# Side-chain swaps in a minibinder against EutK

The target was the BMC domain of EutK, a bacterial microcompartment shell protein from Escherichia coli.

Target sequence: ALGLLEVDGMVAAIDAADAMLKAANVRLLSHEVLDPGRLTLVVEGDLAACRAALDAGCAAAMRTGRVISRKEIGRPDDDTQWLVT

Starting 92-residue minibinder: GKVQTVRSPEAARELAPLGERFLAAEGRPSAELVALLKSALAKYGFRDAARADLLQVEEVETADGYRLFIFIARNEEGGRPLLNIIIVRVPN

Backbone model:
């Protein structure tokens, strides 16, 4: 599963990333700048871990900045892979 | 894994409608639609994503009222999952 969090404010984004990693067993895949002054954080873990990370990240981000978007992205069961051809 | 954004207006104009069609297919896109998306991804330089074994499209509406399409492309290389995420901003 993936967790996506876009934060307005670079300090808030760093705080959110720290909070996400401390709150749950997730790993940070990347951070991207979609718009000036905003950072998109993407984490990977099981769905419950991603939910916990997003909750913690949102709370941290709102102390010094603004949450632009959050999304939990589930994926198909590992035993059912779709060949996309 | 890698996360990339689409900066090119030309790429966004081609990829966003394909993302919309993927969403409308509700996880069962036609083989033709899959081929079109892979072709577009390769055309605009997202070649690793174009070779994906699994393509998934998600949508999020941002607090500022614009939409993002998130293309999630997964394959396995050497027995390890490779994850390529491509984000397209869709103006409304």
């Amino acid at each position: 599963a993936l967790g996506l969090l876009e934060v307005d404010g670079m300090v808030a984004a760093i705080d959110a990333a720290d909070a996400m990693l401390k709150a749950a067993n997730v790993r940070l895949l990347s951070h991207e700048v979609l718009d000036p002054g905003r950072l998109t954080l993407v984490v990977e873990g099981d769905l419950a871990a991603c939910r916990a990370a997003l909750d913690a990240g949102c709370a941290a981000a709102m102390r010094t900045g603004r949450v632009i978007s959050r999304k939990e992205i589930g994926r198909p069961d590992d035993d059912t892979q779709w060949l996309v051809t | 894994g890698k996360v990339q954004t689409v900066r090119s207006p030309e790429a966004a104009r081609e990829l966003a409608p394909l993302g919309e069609r993927f969403l409308a297919a509700e996880g069962r896109p036609s083989a033709e639609l899959v081929a079109l998306l892979k072709s577009a991804l390769a055309k605009y330089g997202f070649r690793d994503a174009a070779r994906a074994d699994l393509l998934q499209v998600e949508e999020v509406e941002t607090a500022d009222g614009y939409r993002l399409f998130i293309f999630i492309a997964r394959n396995e290389e050497g027995g390890r999952p490779l994850l390529n995420i491509i984000i397209v901003r869709v103006p409304n």

The site lay mainly on the target's β-strands, where nonpolar L2, L4, L34, V42, I68 and I73 were accompanied by charged E6, E32, R38 and K71, with R75 in an adjoining loop. All effects on binding reported here, like the structures, came from computation rather than experiment. Each step swapped binder residues in the best design so far, called the reference.

## 1. D64→S/I87→F

Loop residue D64 formed salt bridges with target R38 and R66, while I87 in strand 4 grazed target L4 and T40. Predicted binding deteriorated after these swaps. The variant could not be placed reliably on the target, so lost charge pairing was only a possible cause. The start remained the reference.

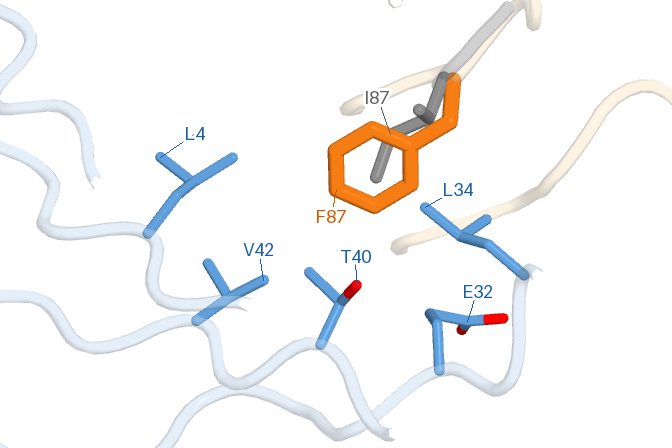
I87→F near target L4, T40 and V42, with the old side chain gray, the new one orange and target residues blue. The close-ups each come from a single predicted structure, whose polar contacts are dashed; a bond that most other predictions lack is treated as absent in the text.

## 2. D64→I/R74→E

D64 paired with target R38 and R66, and R74 in strand 3 lay near the like-charged target R75. The variant showed a computed loss in affinity and was dropped. I64 rested against target I68, and E74 paired with target R75. The new salt bridge apparently did not offset those surrendered.

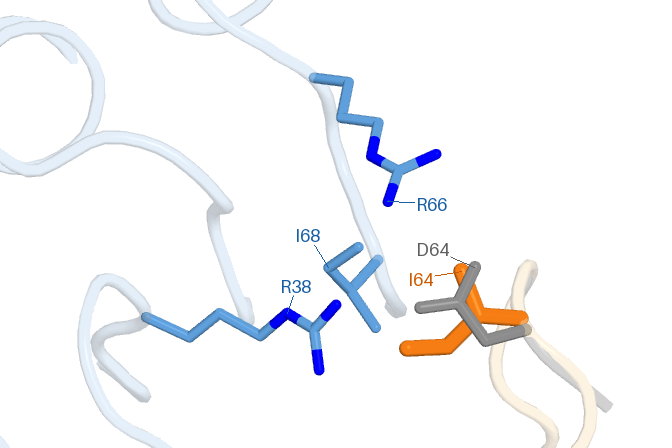
D64→I beside target R38, R66 and I68.

## 3. N75→R/E76→K

Neither of these strand 3 residues touched the target consistently. Per the model, the swaps probably boosted affinity greatly, and the variant became the reference. Neither new side chain made a steady contact, but binder R74 exchanged its proximity to target R75 for a salt bridge with target E44, and binder V60 and I85 met target K71 and V42, respectively. The benefit was presumably indirect.

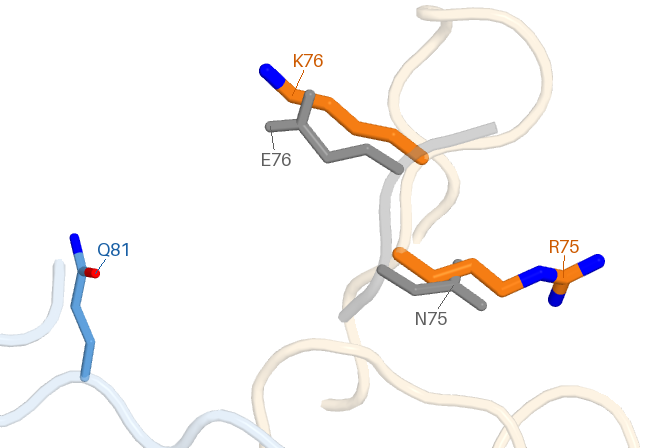
N75→R/E76→K, shown with target Q81.

## 4. L54→E/E59→S

In strand 2, L54 lay against target Q81 and W82, and the E59 backbone hydrogen-bonded to target K71. With these swaps, modelled binding got better, and both were kept. E54 formed a salt bridge with target R75, while S59 preserved the backbone bond. The new charge pair plausibly helped, although binder R74 left target E44 and again approached target R75.

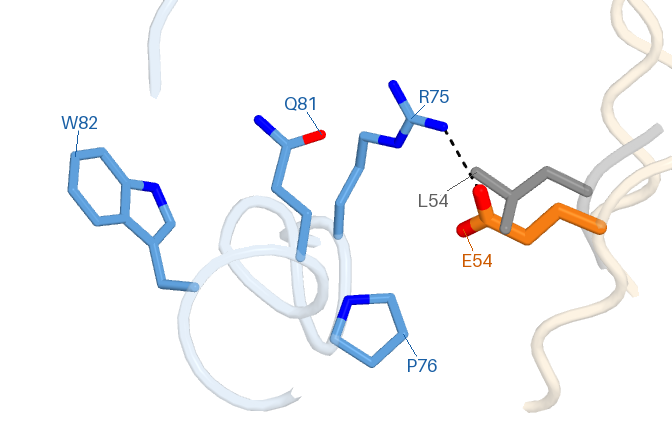
L54→E among target R75, P76, Q81 and W82.

## 5. G1→S/E58→D

Terminal G1 brushed target L29 and S30; E58 in strand 2 paired with target K71 and leaned on target I73. The variant probably bound better, according to the prediction, and became the reference. S1 remained peripheral, while D58 kept the salt bridge but left target I73. A shorter acid may have held the pairing with less flexibility, though neither swap was tested alone.

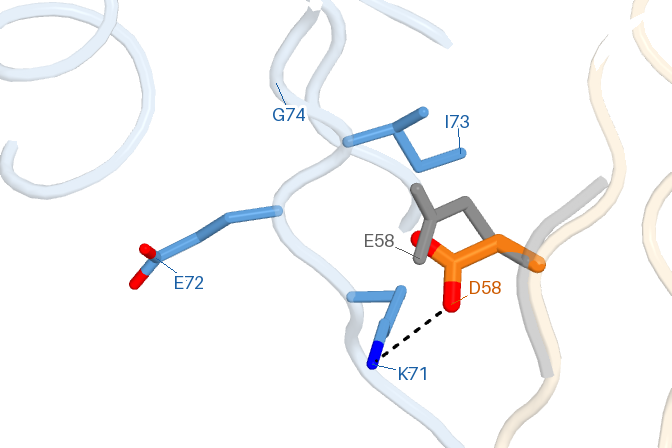
E58→D beside target K71 and I73.

## 6. E54→M/P81→E

E54 paired with target R75, whereas P81 in strand 4 had no regular partner. Modelled binding moved downward relative to the reference, which stood. M54 settled against target P76 and L83, and E81 took over the bridge to target R75 but approached target E44. That repulsion, or the loosened contacts of binder V3, may have been costly.

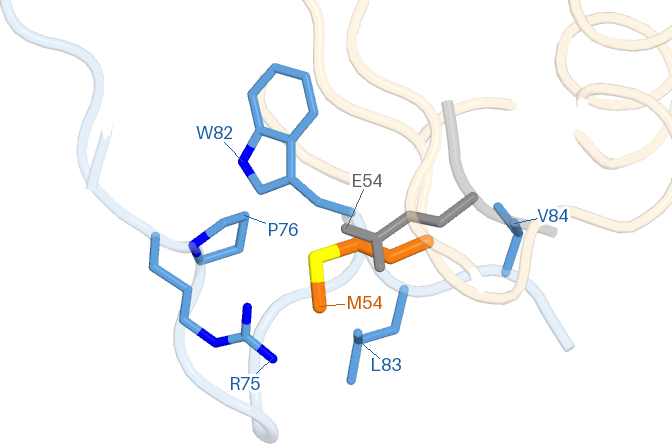
E54→M near target R75, P76 and L83.

## 7. V3→Y/T5→H

In strand 1, V3 nestled against target S30, H31, E32 and V42, while T5 hydrogen-bonded to target E32 and touched target L34. Predicted binding deteriorated after the swaps, and they were discarded. Both rings formed hydrogen bonds with target T40, but the bonds from position 5 to target E32 vanished. Bulkier residues may have shifted the strand.

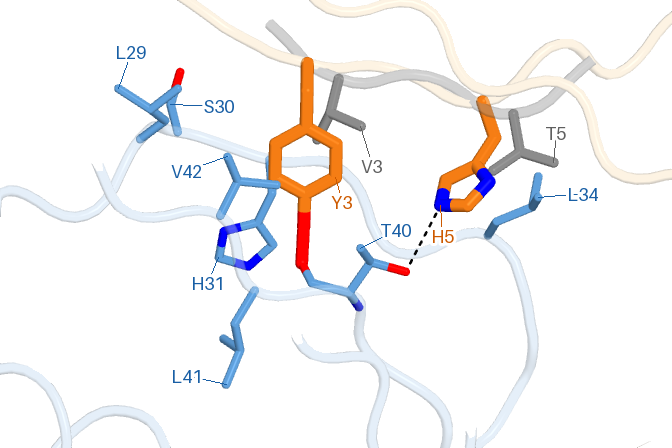
V3→Y/T5→H against target S30, H31, L34, T40 and V42.

## 8. K2→S

K2 in strand 1 made only glancing contact with target S30. The variant showed a slight computed gain in affinity and became the reference. S2 touched the same residue just as lightly, so the contacts did not explain the difference.

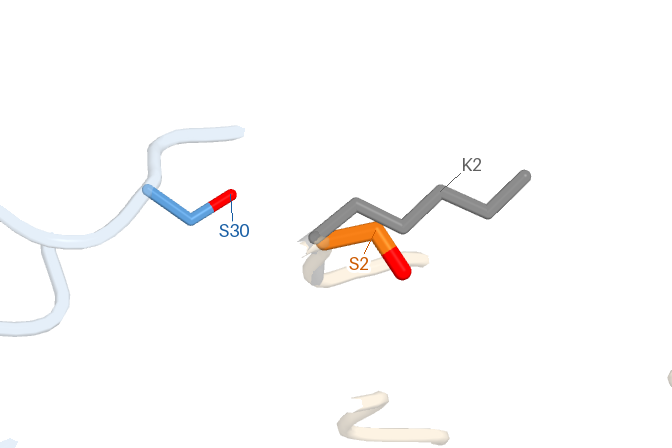
K2→S beside target S30.

## 9. L68→N/R89→L

L68 in strand 3 skimmed target E6 and S69; R89 in strand 4 formed a salt bridge with target E6, close to target R38. Per the model, the swaps probably lowered affinity, and neither was kept. N68 and L89 only brushed target E6 and L34, respectively. The lost bridge may have mattered more than relief from the neighboring positive charge.

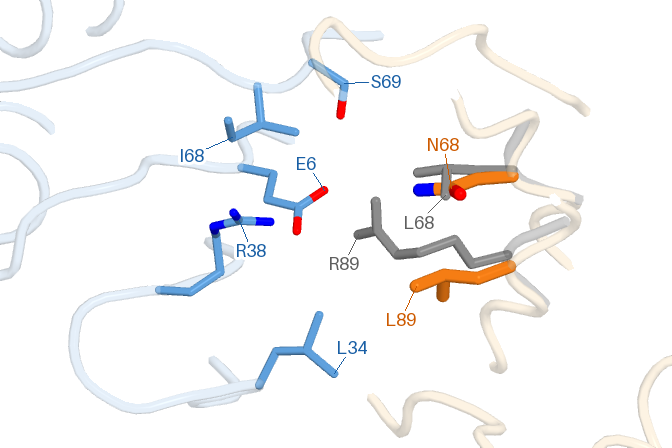
L68→N/R89→L near target E6, L34, R38 and S69.

## 10. Q56→D/I85→F

Q56 in strand 2 hydrogen-bonded to the backbone of target G74, and I85 in strand 4 rested on target V42. Here, predicted binding got far worse, leaving the reference unchanged. D56 had no steady partner, perhaps being too short and unable to donate a hydrogen bond. F85 reached target L2 and V42, but binder V3 and I70 lost nonpolar contacts, suggesting crowding.

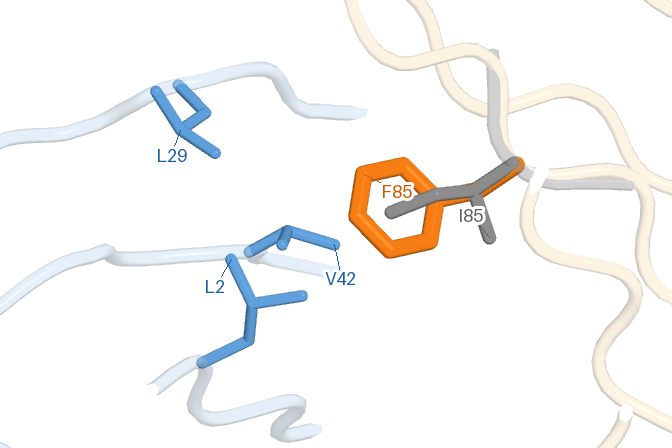
I85→F among target L2, L29 and V42.

## 11. V3→Y/Q4→V

V3 sat against target S30 through E32 and V42, while its neighbor Q4 grazed target E32. The variant probably bound worse, by the model's estimate, and was set aside. Y3 contacted target H31 and T40, and V4 skimmed target L34. Binder T5, though unchanged, lost its bonds to target E32, again suggesting that tyrosine disturbed the strand.

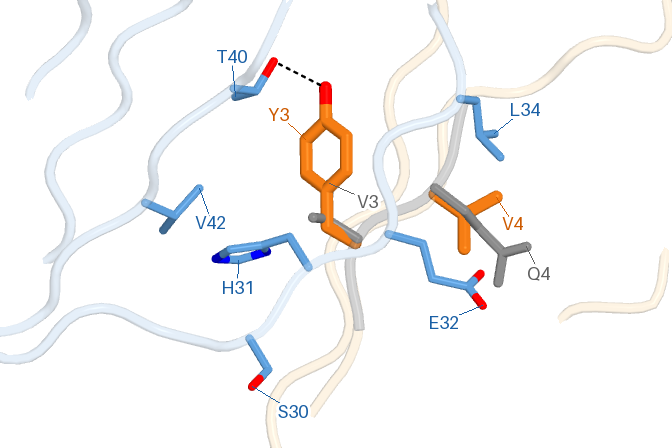
V3→Y/Q4→V near target H31, E32, L34 and T40.

## 12. I85→V

I85 made nonpolar contact with target V42. After this single swap, modelled binding moved downward, so isoleucine stayed. V85 no longer reached that partner and only grazed target L2 and L29. Together with step 10, this suggested a space sized for isoleucine.

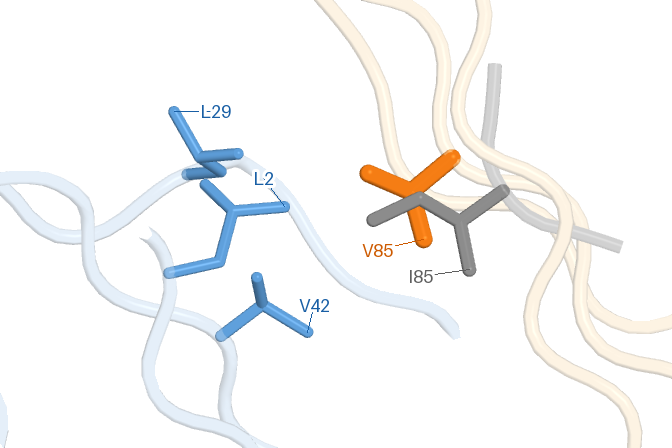
I85→V among target L2, L29 and V42.

## 13. V3→N/T5→Y

V3 and T5 tied strand 1 to target S30 and E32 through hydrogen bonds. Predicted binding deteriorated sharply after the swaps, which were dropped. N3 hydrogen-bonded to target S30 and H31, and Y5 to target E6 and T40, while binder R89 lost its bridge to target E6. The new polar contacts seemingly displaced more valuable ones.

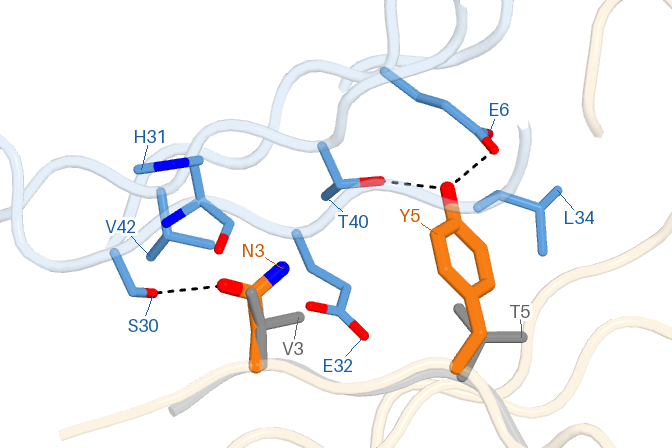
V3→N/T5→Y against target E6, S30, H31, E32 and T40.

## 14. T5→H

T5 touched target L34 and bonded to target E32 through both backbone and side chain. The variant showed a slight computed loss in affinity and was not kept. H5 retained the backbone bond and nonpolar contact, but its side chain bonded to target T40 instead, apparently an imperfect substitute. The larger loss in step 7 therefore probably involved Y3.

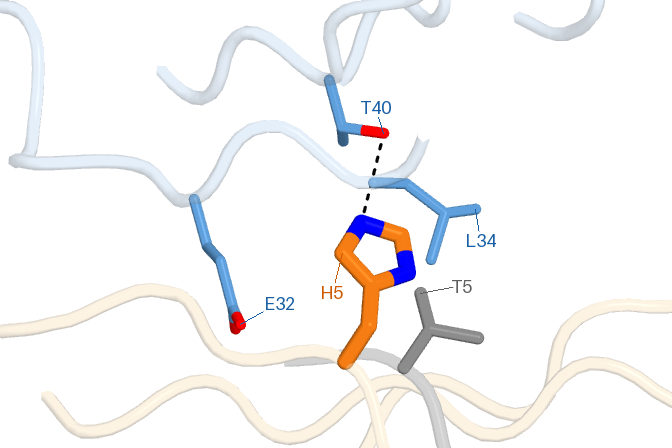
T5→H beside target E32, L34 and T40.

## The best design and what the predictions favored

The best design emerged at step 8. It carried G1→S/K2→S/L54→E/E58→D/E59→S/N75→R/E76→K and was predicted to bind far better than the start, with a confidently modelled interface.

Final sequence: SSVQTVRSPEAARELAPLGERFLAAEGRPSAELVALLKSALAKYGFRDAARADELQVDSVETADGYRLFIFIARRKEGGRPLLNIIIVRVPN

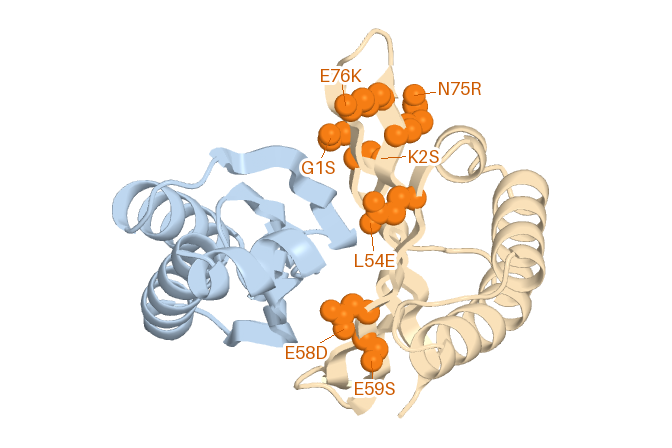
The final complex, with the target pale blue, the binder pale orange and side chains that differ from the start as orange spheres.

The predictions favored compact V3 and T5 along target S30 to L34, with hydrogen bonds from binder Q56, S59 and A63 to target G74, K71 and I68, respectively. Aliphatic binder residues I70, I72 and I85 covered target L2, L4, V42 and I73. Complementary charges completed the interface: binder acids at 54, 58 and 64 faced target R75, K71 and R38, and binder R89 faced target E6. Basic residues at binder 75 and 76 were favored as a pair, despite lacking steady contacts.

The predictions disfavored rings at binder 3 and 5, a smaller residue at 85, and variants that gave up the salt bridges at 54, 64 or 89. They also strongly disfavored an acid at 56 combined with a ring at 85. Most of these preferences rested on paired swaps, leaving individual contributions uncertain.